# Substitutions in a minibinder against a bacterial restriction enzyme domain protein

The target is a bacterial Type I restriction enzyme R protein N-terminal domain-containing protein: MGFQDSNYSIYEKIPCFITGRLVYDTDRERIKQKLARFMVEELGYYLDDFVVDRDILIQVGGVKVKAIVDLSVVVDGKTLMILRGGPGSVVTRESGTVAAARLLETDYIVPWAVQANLFDASILDVKKKKAVAYGWDNIPTRKELISMTSQWPPPKLPEQRVPVERQILYSYDTHG

The starting binder has 66 residues: GLSVEERMQRNVARQREVVAQLREAYADRSGSPEAERRLAELRRRYRELSEELERLRAEAEAERAQ

Backbone model:
């Protein structure tokens, strides 16, 4: 009878809205789940548009760490946007999230990114490395995102920029 | 009565059921009136369960701080 162990594990976790699997209920996970729900319920995204928790392997000066991309929006095999969550200021984390979007795919930069907390979101033009809007209500709808990415593919990250973006991501989003 | 932990575990089990139903409902892209009504009901239930769990977690945290 392992109900106590199972019950304890169950109430520390929540089901992932996208995958149906149980995940630990951390502050970052709550932001991810709220983003996914908002996007599917209000912004026209489908559940199968999302890939969760993609890894970016970062090697800086012999140290290997993994950065996590909480949500990737994939339409017709194209990664159009990533979203990352975390407590604290969205502005402070913009550079790390742009770096993640630039590093995630080998053949092109992901053109759009979102950095969010529970209250605010920064909507980022990855090519320009600039926020274009703030607020959860400014996250693009599915139709808007497709329109915003009509020219495909985006440029590939120049090879000399790869170490720079890795350093930026390492500085803002390492897990020790 | 049920402890706060038992209410939380019942809530999470219920959320799993509703999420499974939502995943099936969202896979139906027909857009029929019946599909839309089912989605609206499931979204309401999921929101209610999610809000309940937030309240229960706050209650459990307050009890542990005593």
């Amino acid at each position: 009878m392992g109900f106590q162990d199972s019950n304890y594990s169950i109430y520390e976790k929540i089901p992932c809205f996208i995958t149906g699997r149980l995940v630990y209920d951390t502050d970052r996970e709550r932001i991810k789940q709220k983003l996914a729900r908002f996007m599917v319920e209000e912004l026209g995204y489908y559940l199968d548009d999302f890939v969760v928790d993609r890894d970016i392997l970062i090697q800086v000066g012999g140290v290997k760490v993994k950065a996590i991309v909480d949500l990737s929006v994939v339409v017709d095999g194209k990664t159009l946007m990533i979203l990352r969550g975390g407590p604290g200021s969205v502005v402070t984390r913009e550079s790390g999230t742009v770096a993640a979007a630039r590093l995630l795919e080998t053949d092109y930069i992901v053109p759009w990114a979102v950095q969010a907390n529970l209250f605010d979101a920064s909507i980022l033009d990855v090519k320009k490395k600039k926020a274009v809007a703030y607020g959860w209500d400014n996250i693009p709808t599915r139709k808007e995102l497709i329109s915003m990415t009509s020219q495909w593919p985006p440029p590939k990250l120049p090879e000399q920029r790869v170490p720079v973006e890795r350093q930026i991501l390492y500085s803002y989003d390492t897990h020790g | 009565g049920l402890s706060v932990e038992e209410r939380m575990q019942r809530n999470v089990a219920r959320q799993r059921e509703v999420v499974a139903q939502l995943r099936e409902a969202y896979a139906d892209r027909s857009g029929s009136p019946e599909a839309e009504r089912r989605l609206a009901e499931l979204r309401r239930r999921y929101r209610e369960l999610s809000e309940e769990l937030e309240r229960l977690r706050a209650e459990a945290e307050a009890e542990r701080a005593q």

The binder's first helix lies along target P15, F17, T19 and L22 and reaches target V40 and L47, a largely nonpolar surface. Its second helix faces the target's charged D25, R30, R37 and E41. All structures and outcomes here are computed predictions, untested by experiment.

Each step makes substitutions in the reference, the best binder so far, and is compared with it.

1. Q: How do R to Q at position 16 and L to Y at position 53 affect binding? A: Predicted strength increases, and both are kept. Binder Q16 preserves packing against target P15 and L22 and adds a hydrogen bond to the G20 backbone. Binder L53 only grazes target I14, whereas tyrosine rests against it and hydrogen-bonds to target D25 and the Y11 backbone.

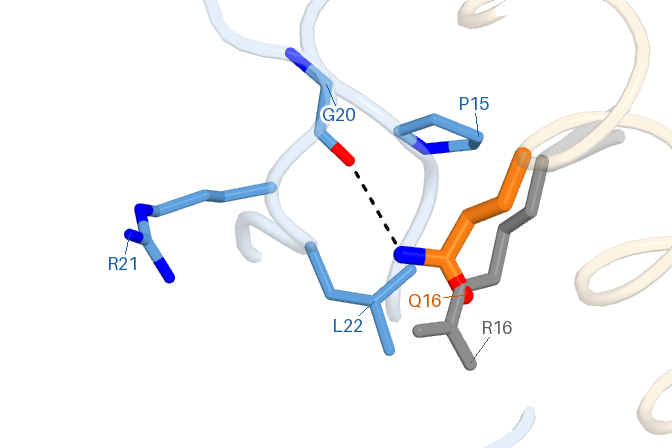
R to Q at position 16, with the old side chain gray, the new one orange, and target P15, G20, R21 and L22 blue. Throughout, dashed lines are the polar contacts of just the one model drawn; a bond that most other predictions lack is treated as absent in the text.

2. Q: True or false: with V to M at position 12 and V to Y at position 19, binding stays about equal? A: False; predicted binding is far worse, with no reliable placement on the target. Binder V12 skims the surface, while V19 sits against target P15 and F17. Tyrosine may be too bulky there, though neither substitution is tested alone.

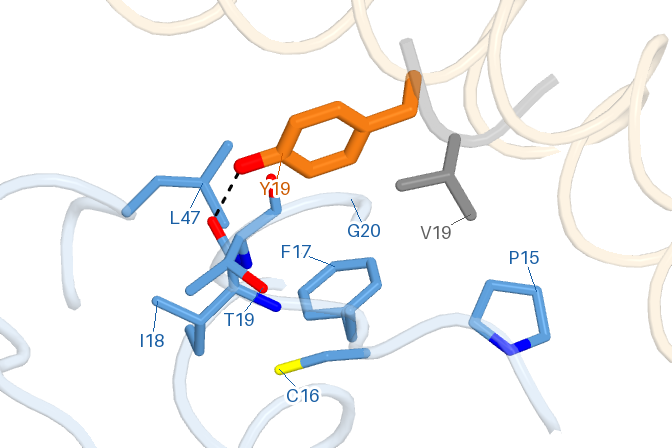
V to Y at position 19, with target P15 through G20 and L47.

3. Q: Weaker or stronger: the binder with Q to R at position 16? A: Neither; the prediction is about the same, and Q16 stays. Arginine keeps the packing against target P15 and L22 but loses the G20 bond. That bond seems dispensable, which points to binder Y53 as the source of step 1's gain.

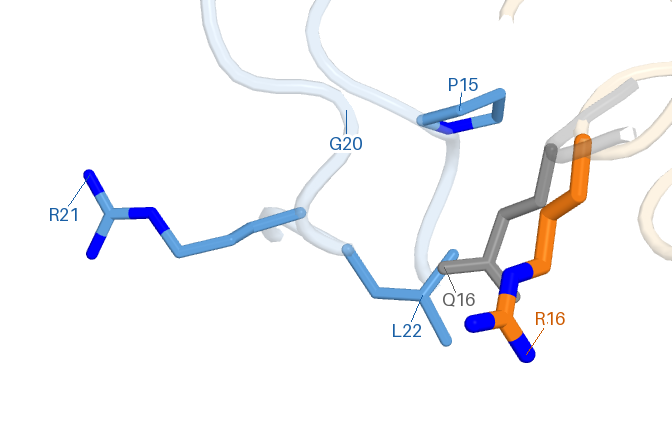
Q to R at position 16, with target P15, G20, R21 and L22.

4. Q: Would skipping Q to F at position 16 with R to F at position 29 mean missing a better binder? A: No; predicted binding falls sharply, and no convincing complex emerges. In the reference, Q16 bonds to target G20, and loop residue R29 leans on target Y46. Rigid rings may fit poorly where flexible polar chains do fit, but either could be responsible.

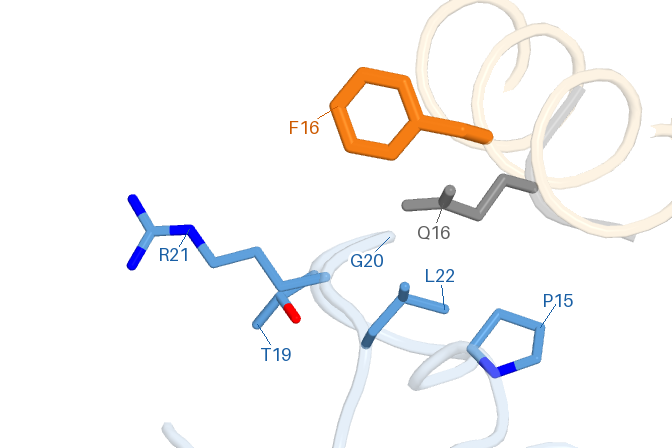
Q to F at position 16, with target P15 and T19 through L22.

5. Q: Would you expect A to N at position 20 and R to D at position 47 to loosen the hold? A: No, the modelled hold tightens, and both carry forward. Binder R47 sits near the similarly positive target R37, and aspartate turns that repulsion into a salt bridge. Binder N20 newly brushes target G20, and binder Y26 gains a hydrogen bond to target E41. The charge reversal is the likelier cause, though it is not isolated.

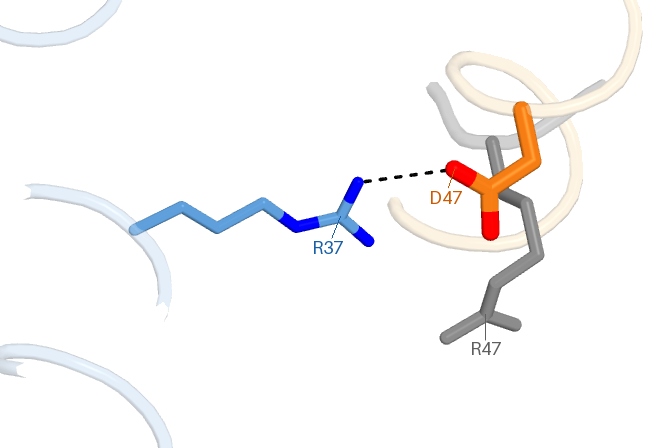
R to D at position 47, with target R37.

6. Q: What is the impact of M to E at position 8 and Q to H at position 15? A: Predicted strength decreases, so the reference stands. Binder position 8 trades a light touch on target E12 for packing against Y11, while position 15 stays against target P15. These contacts do not explain the decline.

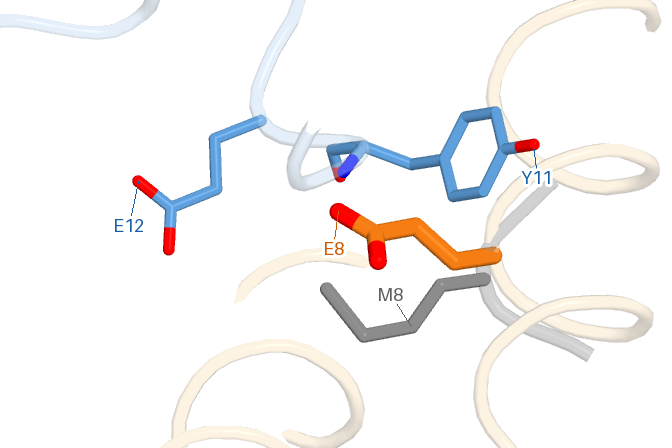
M to E at position 8, with target Y11 and E12.

7. Q: True or false: a variant with V to E at position 12 and E to Y at position 54 matches the reference? A: False; it is predicted to bind far worse. Binder position 54 exchanges its salt bridge with target R30 for simple packing, and position 12 loses its slight contacts with target P15 and L22. Binder Q16, V19 and Y26 also lose contacts. Both the broken bridge and a new charge beside a nonpolar patch could contribute.

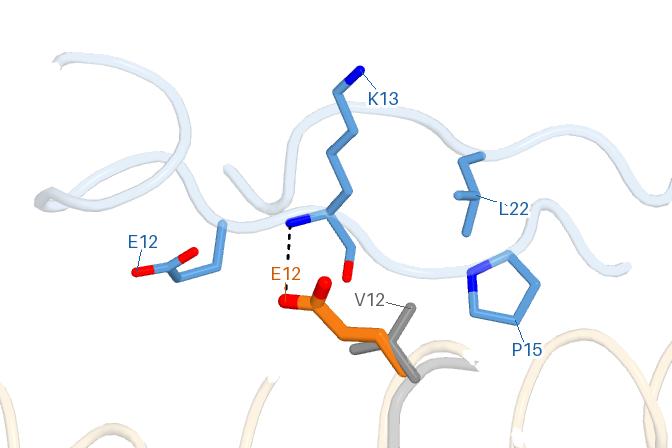
V to E at position 12, with target E12, K13, P15 and L22.

8. Q: Weaker or stronger: the binder with R to H at position 23? A: Stronger in the prediction, making this the reference. Histidine still lies against target T19 and L47, but the hydrogen bond moves from the target's I18 backbone to that of F17. A compact polar ring may suit this loop better, even though binder Y26 loses its bond to target E41.

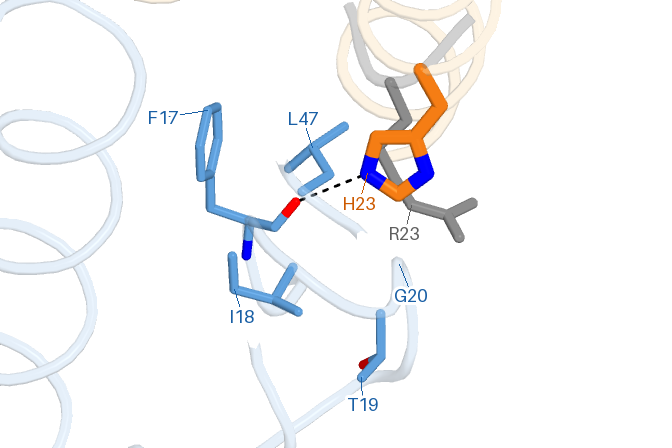
R to H at position 23, with target F17 through G20 and L47.

9. Q: Would passing over L to M at position 22 with R to F at position 43 forfeit an improvement? A: No; computed binding is far poorer, and the binder's placement becomes uncertain. Binder L22 only grazes target F17, whereas binder R43 packs against target E41 and forms a salt bridge with it. Phenylalanine plausibly suits that acidic neighbour badly, though methionine may share the blame.

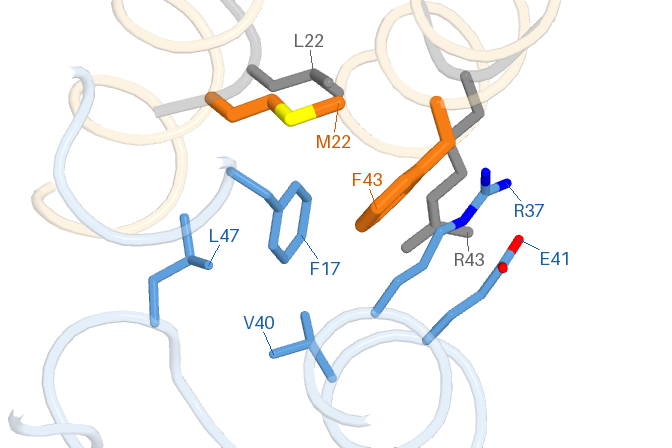
R to F at position 43 and L to M at position 22, with target F17, R37, V40, E41 and L47.

10. Q: Would you expect H to L at position 23 and R to M at position 29 to loosen the hold? A: Yes, the predicted hold loosens greatly, leaving no dependable pose. Leucine's side chain cannot make histidine's hydrogen bond to the target F17 backbone, and methionine replaces the arginine resting on target Y46. Either loss might matter.

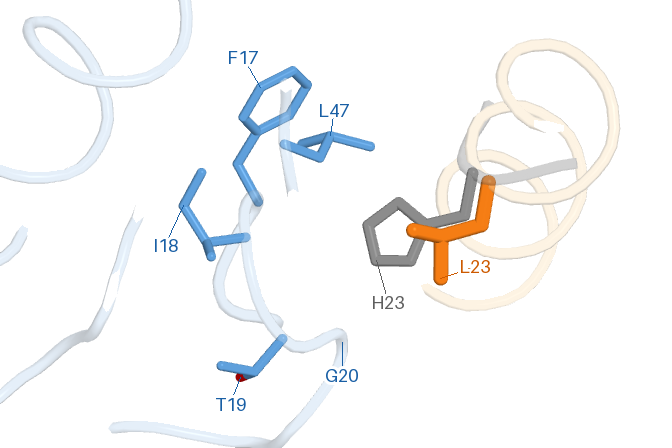
H to L at position 23, laid onto the earlier design's pose, with target F17 through G20 and L47.

11. Q: What does H to V at position 23 do on its own? A: Predicted strength drops steeply, again without a trustworthy pose, so H23 stays. Short, branched valine offers no side-chain hydrogen bond to target F17 and may not reach target T19 and L47. Since arginine is tolerated, the position appears to need reach and a hydrogen-bond donor.

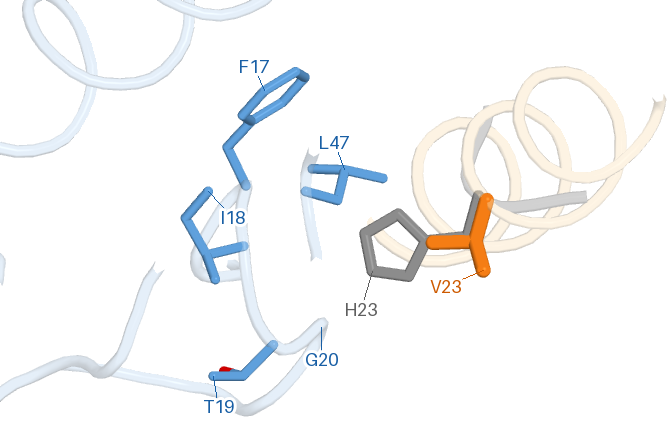
H to V at position 23, laid onto the earlier design's pose, with target F17 through G20 and L47.

12. Q: True or false: D to S at position 47 with A to I at position 60 leaves binding about equal? A: False; predicted binding improves, and both are kept. Binder S47 replaces the salt bridge to target R37 with a hydrogen bond. Binder I60 just reaches target E12, where alanine makes no steady contact, and binder Y53 now packs there too. Meanwhile, binder Y26 leaves target F17, and binder R43 loses its salt bridge.

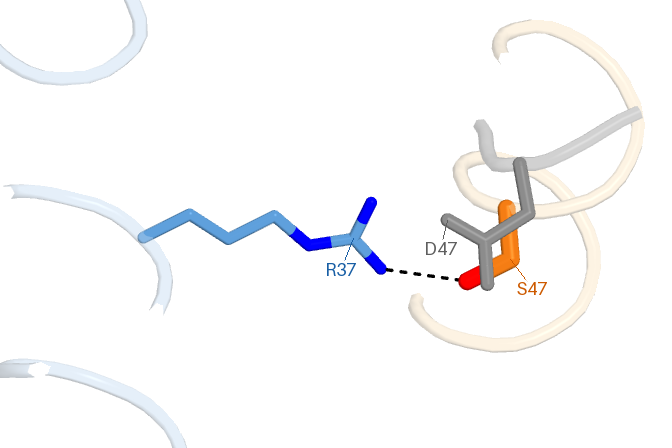
D to S at position 47, with target R37.

13. Q: Weaker or stronger: the binder with Q to R at position 15 and R to M at position 57? A: Much weaker, by prediction. Binder position 15 still meets target P15, while position 57 swaps a like-charge approach to target R30 for packing against E12. That looks helpful, so the contacts leave this loss unexplained.

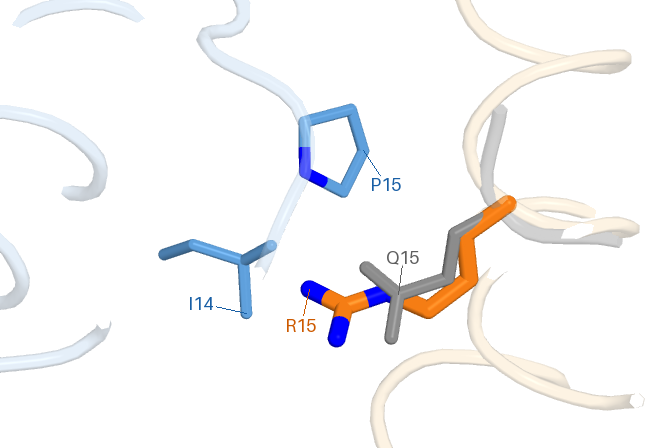
Q to R at position 15, with target I14 and P15.

14. Q: Would omitting Q to R at position 15 with H to R at position 23 mean missing a better binder? A: No; predicted binding is about the same, and the reference stands. Binder R15 adds a hydrogen bond to the target K13 backbone, and binder R23 bonds to the backbones of both target F17 and I18. Binder Y46, however, loses its packing against target F17 and R37, perhaps cancelling those gains. Tolerance of R15 here casts suspicion on M57 in step 13, without isolating it.

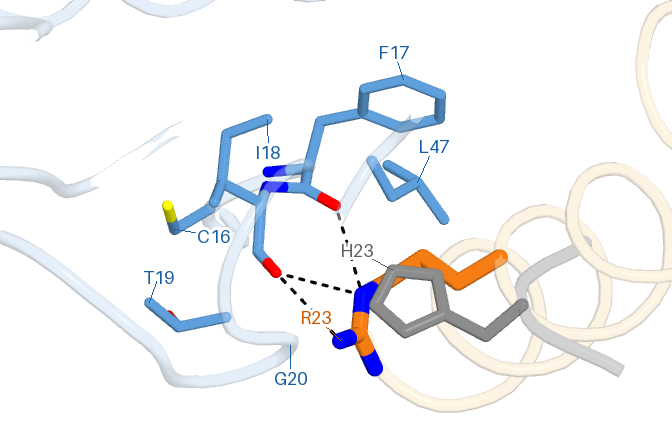
H to R at position 23, with target C16 through G20 and L47.

15. Q: Would you expect S to D at position 47 to loosen the hold? A: No, the modelled hold is essentially unchanged, and S47 stays. The salt bridge to target R37 returns, as does the one between binder R43 and target E41. A hydrogen bond apparently serves equally well, which suggests that binder I60 drives step 12's gain despite its faint contact.

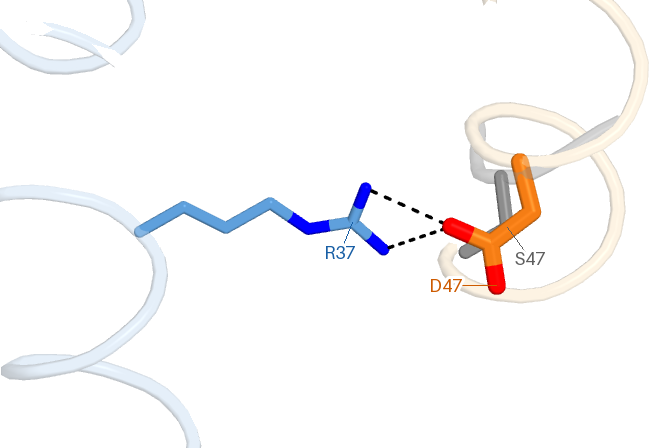
S to D at position 47, with target R37.

16. Q: How do L to F at position 22 and R to M at position 64 affect binding? A: Predicted strength decreases greatly, and neither is kept. Binder position 22 goes from brushing target F17 to packing against F17 and L47, while position 64 loses its hydrogen bond to the target I10 backbone. Losing that anchor, or crowding by the ring, may outweigh the added packing.

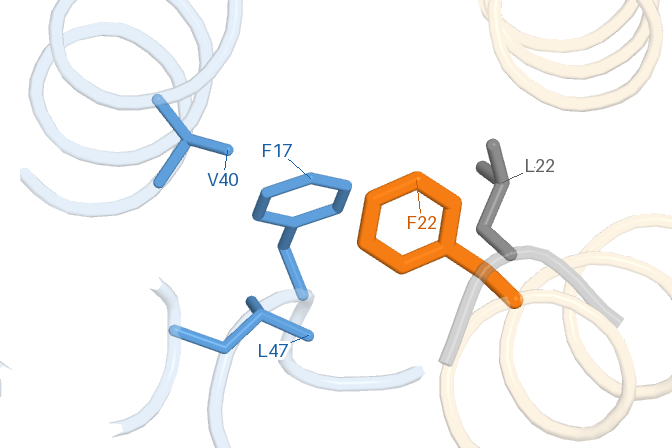
L to F at position 22, with target F17, V40 and L47.

The best design comes from step 12 and is predicted to bind far better than the start. It carries Q16, N20, H23, S47, Y53 and I60: GLSVEERMQRNVARQQEVVNQLHEAYADRSGSPEAERRLAELRRRYSELSEEYERLRAEIEAERAQ

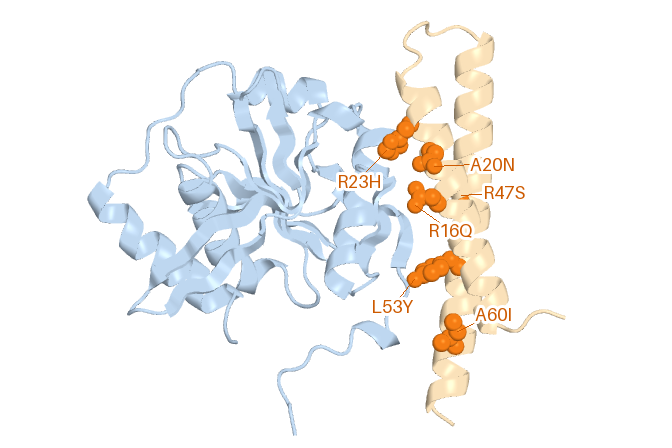
The final complex, with the target pale blue, the binder pale orange and side chains that differ from the start as orange spheres.

On the binder's first helix, the predictions favor a hydrogen-bond donor at position 23 facing the target's loop backbone, with histidine ahead of arginine in the direct comparison. Around it, binder Q15 and V19 cover target P15, and binder Y26 covers target V40 and L47. Position 16 accepts glutamine or arginine.

On the second helix, they favor tyrosine at position 53 against target I14 and D25, isoleucine at 60 near target E12, and serine or aspartate at 47 opposite target R37. The best design also retains R43 against target E41, Y46 against target F17 and R37, E54 paired with target R30, and R64 bonded to target I10.

The clearest thing to avoid is valine at binder position 23, and probably leucine. Paired substitutions also argue, less directly, against aromatic rings at 16, 19 and 22, and against replacing binder R29, R43, E54, R57 or R64 with methionine or an aromatic residue.